The target was an anti-sigma factor antagonist from a Planctomycetota bacterium, possibly a single domain of the full protein. The binding site lay mostly on helices and combined a hydrophobic patch with several charged side chains. The binder was an antibody Fv, with heavy and light chains each numbered sequentially as shown. All structures and outcomes here were computed, and none came from an experiment.

Target sequence: MAELFRTQPVEGSHERYELSLSGRIYADSAPALKEHLIGLADKGLKQLLVDGSELEQIDSSGLNVFVHLLKKIRPEGGKIVFYGLNDNIRRVFSITKLETVMGVEADRAAAAGSLGS

Starting design: VH: DVQLQESGPSLVKPSQTLSLTCSVTGDSIKGKALSWIRKFPGNRLEYMGYVALADFPVYNPSLKSRISITRDTSKNQYYLDLNSVTTEDTATYYCANGGGDYWGQGTLVTVSA VL: DIVLTQSPATLSVTPGNSVSLSCRASQSIRNYLHWYQQKSHESPRLLIKFASTLESGIPSRFSGSGSGTDFTLSINSVETEDFGMYFCQQEYNEHPTFGGGTKLEIK

The predicted pose of the binder on its target:
Amino acid sequence: MAELFRTQPVEGSHERYELSLSGRIYADSAPALKEHLIGLADKGLKQLLVDGSELEQIDSSGLNVFVHLLKKIRPEGGKIVFYGLNDNIRRVFSITKLETVMGVEADRAAAAGSLGS
Amino acid sequence: DVQLQESGPSLVKPSQTLSLTCSVTGDSIKGKALSWIRKFPGNRLEYMGYVALADFPVYNPSLKSRISITRDTSKNQYYLDLNSVTTEDTATYYCANGGGDYWGQGTLVTVSA
Amino acid sequence: DIVLTQSPATLSVTPGNSVSLSCRASQSIRNYLHWYQQKSHESPRLLIKFASTLESGIPSRFSGSGSGTDFTLSINSVETEDFGMYFCQQEYNEHPTFGGGTKLEIK
Repeated sequence: MAELFRTQPVEGSHERYELSLSGRIYADSAPALKEHLIGLADKGLKQLLVDGSELEQIDSSGLNVFVHLLKKIRPEGGKIVFYGLNDNIRRVFSITKLETVMGVEADRAAAAGSLGS
Repeated sequence: DVQLQESGPSLVKPSQTLSLTCSVTGDSIKGKALSWIRKFPGNRLEYMGYVALADFPVYNPSLKSRISITRDTSKNQYYLDLNSVTTEDTATYYCANGGGDYWGQGTLVTVSA
Repeated sequence: DIVLTQSPATLSVTPGNSVSLSCRASQSIRNYLHWYQQKSHESPRLLIKFASTLESGIPSRFSGSGSGTDFTLSINSVETEDFGMYFCQQEYNEHPTFGGGTKLEIK
């Protein structure tokens, strides 16, 4: 329950964070995740690397968290990139157009590379 | 079954705003995405823009100052507004769902004085 | 913008023969390339997503291949219903684009 998500800064950076997701992110957990990520954006988060390798399910409430974060950081050149998503979640990203608005990569190296340019 | 249908004027004068509606039946548009695409005379397709989940619009940079894509979930409709049209905006206009597997029939809009 | 160049512009074929249509991207788009068919007076029809995944309801004589910058749509044993326009479309970045199209016509 308390470990549905965890963040840590990427070494030596106050603008890039890694977020690890696990389990199911629904309407009951989405508000806490949103409050946490928006708080980091207020402190200067510009780039978010999302480890979804342990994420089982996410609904529109959970996905909306990331859209709200993107709206906040994108004017400053901010980006969000996911990796490790299972096939069902990748399909949802495709049909909602989140895959074209945010990055979706197979692994961490590719995802980090897409942020580093 | 999901169906999309474009509606709006078939003739618009230069400098006016072209306003089109995409009506969706067979499913709710809540939590979904939609795109607007147009086909010019000569069979060239242009991706005009889309609205992603949570009403997040993305527009073709060539249209960015003139285009707006919005929706009304209570009417199950999406809207395209294209400002300051010229004869070069004459095209058949389509709406398509986020997956690209459902398209409207298309509506021809002619921009002429 | 990512430019997609389709060739040939027109391809004439006798029904029963096989054809290949080319789409080339100005930069790598990995496998984020989709193929559409559009017949006269109809809306575009999605054939293939992600370079090679055949959409439900599309005949198996259609197939796609390629990655990076070079992509191919193949039609094995063309049927009379296959004549029309074919477009490739990329979704690699947030600004999707279409190729210029290939017209498939009866020889």

In the starting model, heavy CDR-H2 lay across target L63, V67, L70, L98 and V101. Both chains surrounded target K97, a loop residue, and the light chain formed salt bridges with target R74, K97 and E105. This design was the first running best.

## Variant 1: heavy V58T

Heavy V58, in CDR-H2, only grazed target R74 and V101. Its substitution by threonine proved far inferior by the score, and the starting design stayed. No reliable pose emerged. Threonine has nearly the shape of valine but trades a methyl for a hydroxyl, so this spot may have needed a nonpolar group.

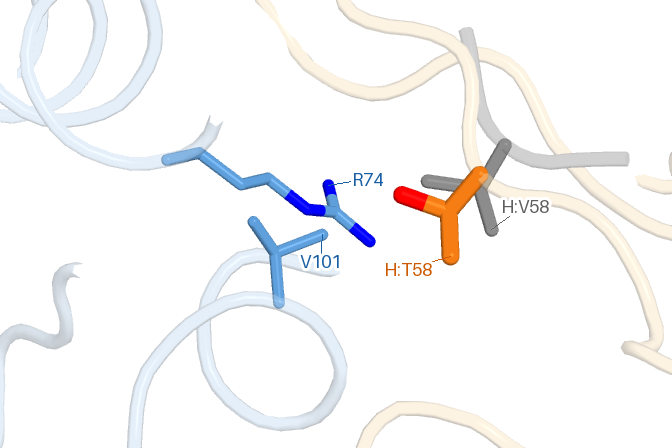
Heavy V58T is shown near target R74 and V101, with the old side chain gray, the new one orange and target residues blue. The close-ups each come from a single predicted structure, whose polar contacts are dashed; only those that persist from model to model count as bonds in the text.

## Variant 2: heavy Y50A/L53F

Both substitutions fell in CDR-H2. Heavy Y50 packed against target K97 and V101 and hydrogen-bonded to T100, while heavy L53 touched target L63 and L98 and shared a backbone hydrogen bond with T96. By the score the variant was about level with the running best, and it was not kept.

The alanine barely reached target K97. The phenylalanine kept the leucine's contacts and added packing on target S60, N64, V67 and T96, while heavy Y47 and light Y32 lost hydrogen bonds. Gains and losses may have cancelled.

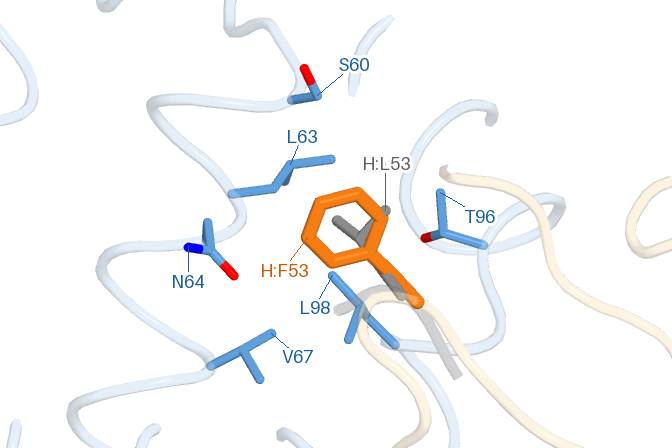
Heavy L53F is shown with target S60, L63, N64, V67, T96 and L98.

## Variant 3: heavy Y50Q

Glutamine replaced the tyrosine that contacted target K97, T100 and V101. The result was far inferior by the score and was discarded. The complex could not be modelled with confidence. A flexible amide was probably a poor stand-in for the ring, although the alanine pairing had shown that tyrosine was not always essential.

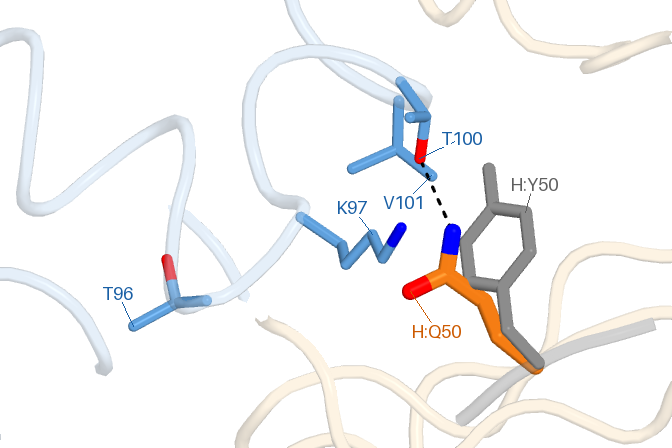
Heavy Y50Q is shown with target T96, K97, T100 and V101.

## Variant 4: heavy S35A

Heavy S35, in CDR-H1, made only marginal contact with target K97. With alanine there, the design was inferior by the score, so the serine stayed. No dependable pose was found. The hydroxyl may have supported the binder's own structure, but the contacts did not explain the loss.

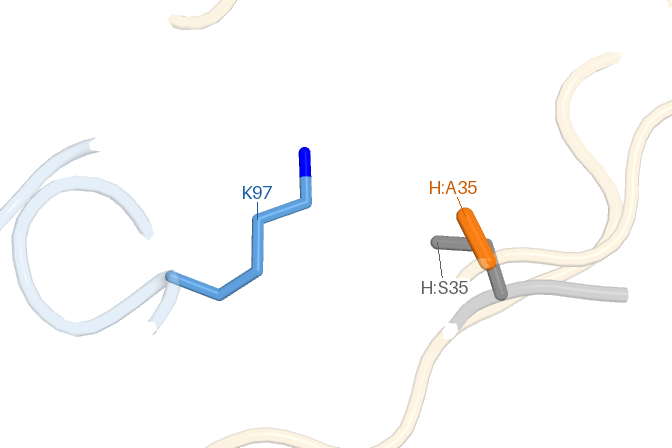
Heavy S35A is shown beside target K97.

## Variant 5: heavy G31D/A52L

Heavy G31, in CDR-H1, brushed target T96, and heavy A52, in CDR-H2, rested against target K97. The double substitution was superior by the score and became the running best.

The aspartate hydrogen-bonded to target S60, and the leucine reached both target K97 and V101. Heavy L53 gained packing on target N64 and V67 but lost its backbone bond to T96, and heavy Y50 and F56 lost touch with target V101. Fuller hydrophobic packing or the new polar contact could have helped, but neither substitution was tested alone.

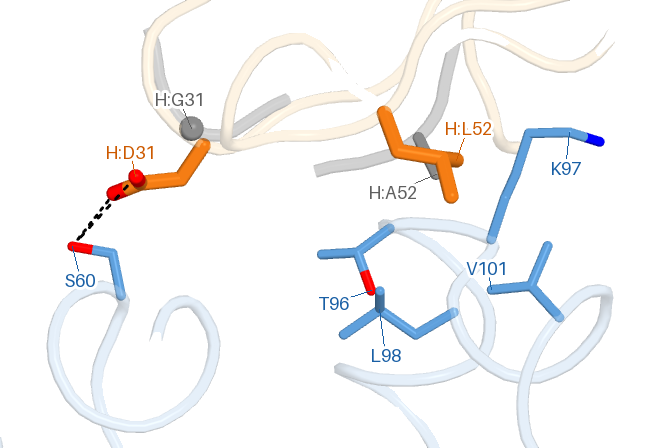
Heavy G31D/A52L is shown with target S60, T96, K97, L98 and V101.

## Variant 6: heavy Y50N

In the new running best, heavy Y50 still packed on target K97 and hydrogen-bonded to T100. Asparagine in its place was inferior by the score and was not adopted. It scarcely touched target K97, and light E91 also lost its packing on target T100. The short amide apparently could not span the distance that tyrosine had covered.

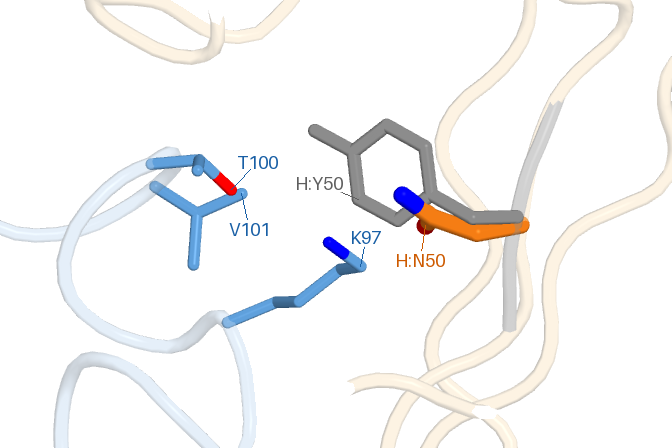
Heavy Y50N is shown with target K97, T100 and V101.

## Variant 7: heavy L53T with light E91R

Heavy L53 lay against target L63, N64, V67 and L98. Light E91, in CDR-L3, formed a salt bridge with target K97 and packed on T100. By the score this variant was far inferior, and both substitutions were dropped.

It had no trustworthy pose. Arginine would have put a positive charge beside the target lysine, and threonine would have covered less of the hydrophobic patch. Either could have caused the decline.

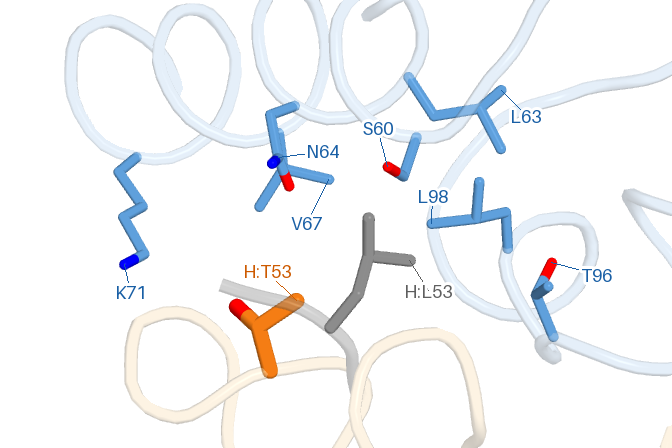
Heavy L53T, overlaid on the earlier design's pose, is shown with target S60, L63, N64, V67, K71, T96 and L98.

## Variant 8: heavy A33R/Y50H

Heavy A33, in CDR-H1, and heavy Y50 both packed against target K97, with the tyrosine also bonded to target T100. The pair came out far inferior by the score, leaving the running best unchanged. The prediction settled on no firm pose. A long, positive arginine may have crowded and repelled the lysine, though the histidine could also have contributed.

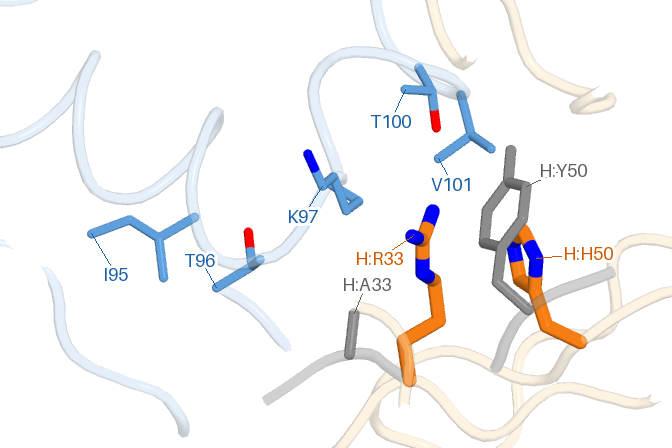
Heavy A33R/Y50H is shown with target I95, T96, K97, T100 and V101.

## Variant 9: heavy S35A/L53F

Heavy S35 sat at the fringe of target K97, and heavy L53 covered target L63, N64, V67 and L98. Substituting both gave a design far inferior by the score, which was set aside. Its placement on the target was uncertain. Heavy S35A had already been unfavorable in the starting design, but its share of this loss could not be separated.

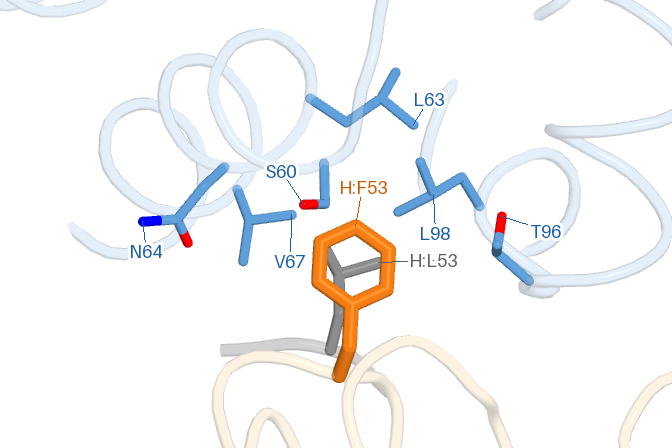
Heavy L53F is drawn among target S60, L63, N64, V67, T96 and L98.

## Variant 10: light P96L

Light P96, in CDR-L3, had no consistent contact with the target. Leucine there was superior by the score and was carried forward.

The leucine lightly touched target K97 and T100. The backbone of heavy G98, in CDR-H3, picked up a hydrogen bond to target K97, while heavy Y47 lost one. With so little direct contact, the benefit may have come from reshaping the pocket around the lysine.

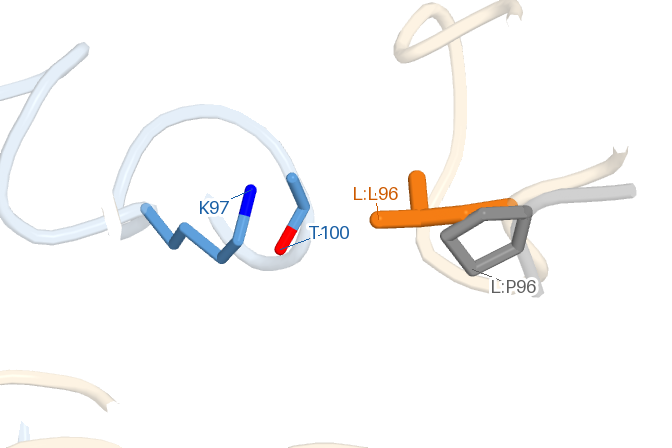
Light P96L is shown with target K97 and T100.

## Variant 11: heavy Y50L/V58I

Heavy Y50 contacted target K97 and T100, and heavy V58 just reached target V101. This combination was far inferior by the score and was not retained.

The isoleucine packed on target V101, but the leucine made no lasting target contact. Light F50 came away from target S94, and light E91 from target T100. The added packing probably did not make up for these losses.

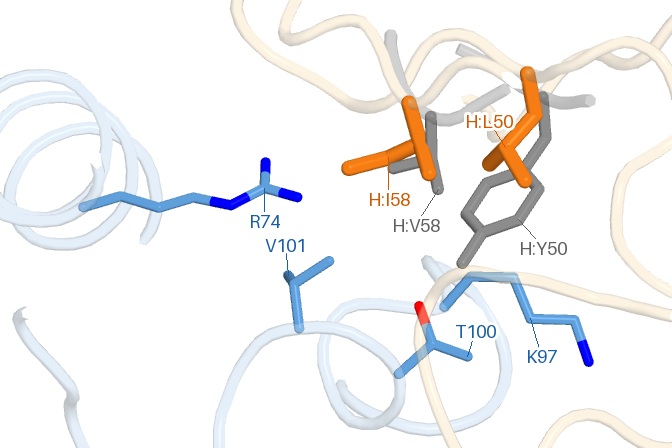
Heavy Y50L/V58I is shown with target R74, K97, T100 and V101.

## Variant 12: light Y32K

Light Y32, in CDR-L1, packed against target E99. By the score, lysine was superior, and this variant took over as the running best. The lysine formed a salt bridge with target E99, although light F50 lost its packing on target S94. An opposite charge likely suited the glutamate better than an aromatic ring had.

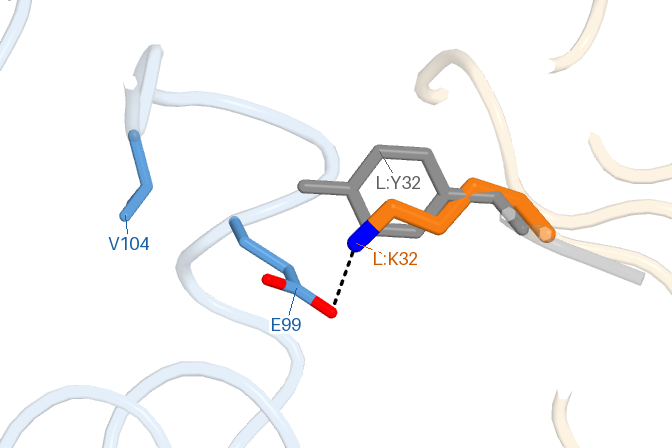
Light Y32K is shown with target E99 and V104.

## Variant 13: heavy L53F/A54K

Heavy L53 now packed on target L63, N64, V67 and T96. Its neighbor, heavy A54, touched target V67 and made a backbone hydrogen bond to K71. The variant was far inferior by the score, and neither substitution was kept.

The phenylalanine added target L98. The lysine kept the backbone bond but packed on target N64 instead of V67. Two larger residues may have crowded the helix, and the new positive charge near target K71 may have been unfavorable.

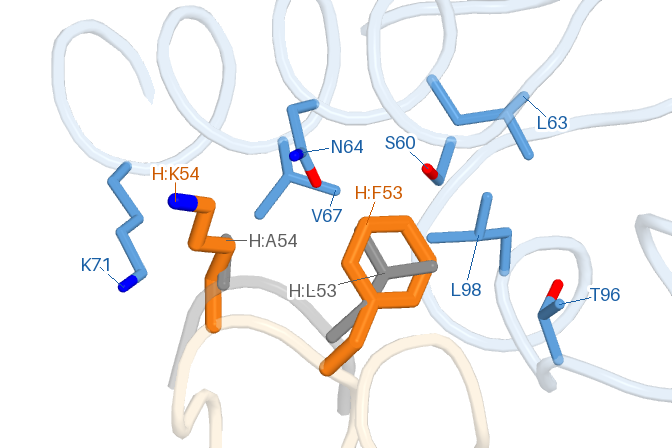
Heavy L53F/A54K is shown with target S60, L63, N64, V67, K71, T96 and L98.

## Variant 14: heavy F56W

Heavy F56, in CDR-H2, lay against target V67, L70, K71 and R74. Tryptophan turned out inferior by the score, so phenylalanine remained.

The larger ring kept those contacts and added target V101. Elsewhere, heavy L53 lost target N64, heavy A54 lost target V67, and light K32 lost its salt bridge. The extra bulk may have shifted the binder, at a cost that new contacts from heavy Y50 and light K49 did not repay.

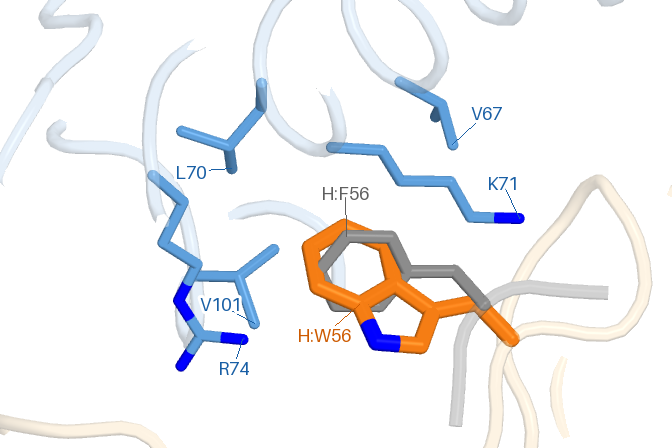
Heavy F56W is shown with target V67, L70, K71, R74 and V101.

## Variant 15: heavy L53F

Here the leucine contacting target L63, N64, V67 and T96 was replaced on its own. The variant was inferior by the score and was not taken forward. Phenylalanine kept every contact and added target L98, so the contacts did not account for the decline. The larger drop in variant 13, on the same background, suggested that heavy A54K had carried a further cost.

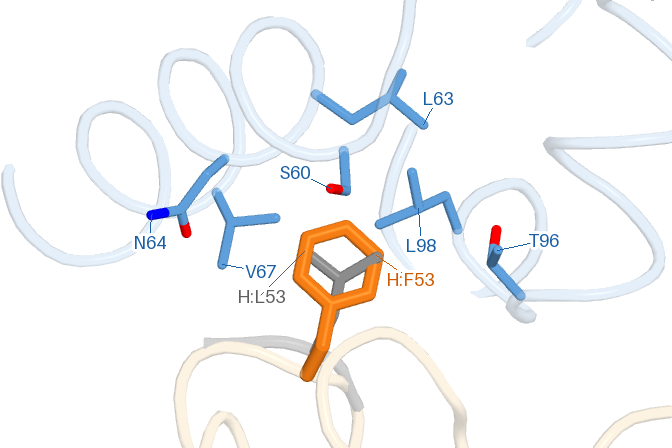
Heavy L53F is shown against target S60, L63, N64, V67, T96 and L98.

## The final design and what the predictions favored

The overall best was variant 12, carrying heavy G31D/A52L and light Y32K/P96L. It was far superior to the starting design by the score, and its interface was predicted with confidence.

Final design: VH: DVQLQESGPSLVKPSQTLSLTCSVTGDSIKDKALSWIRKFPGNRLEYMGYVLLADFPVYNPSLKSRISITRDTSKNQYYLDLNSVTTEDTATYYCANGGGDYWGQGTLVTVSA VL: DIVLTQSPATLSVTPGNSVSLSCRASQSIRNKLHWYQQKSHESPRLLIKFASTLESGIPSRFSGSGSGTDFTLSINSVETEDFGMYFCQQEYNEHLTFGGGTKLEIK

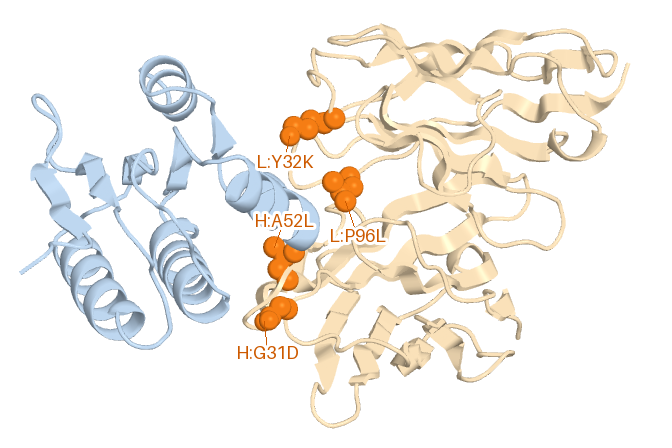
The whole final complex is shown with the target pale blue, the binder pale orange and side chains that differ from the start as orange spheres.

The predictions favored a binder that enclosed target K97. Small heavy A33, aromatic heavy Y50 and aliphatic heavy L52 packed around it, while acidic light E91 and the heavy G98 backbone supplied polar partners. Heavy Y50 also hydrogen-bonded to target T100, and leucine was preferred to proline at nearby light position 96.

On the hydrophobic patch, the favored side chains were nonpolar and no bulkier than needed: leucine at heavy 53 against target L63 and V67, alanine at heavy 54, and phenylalanine at heavy 56 against target V67 and L70. Around the edge, opposite charges paired light K32 with target E99, light R30 with target E105, and light E94 with target R74.

The predictions disfavored amides at heavy 50, larger rings at heavy 53 and 56 in the final design, and even the small substitutions heavy S35A and V58T. Positive charges near target K97 or K71 also looked best avoided, though they were tried only alongside other substitutions.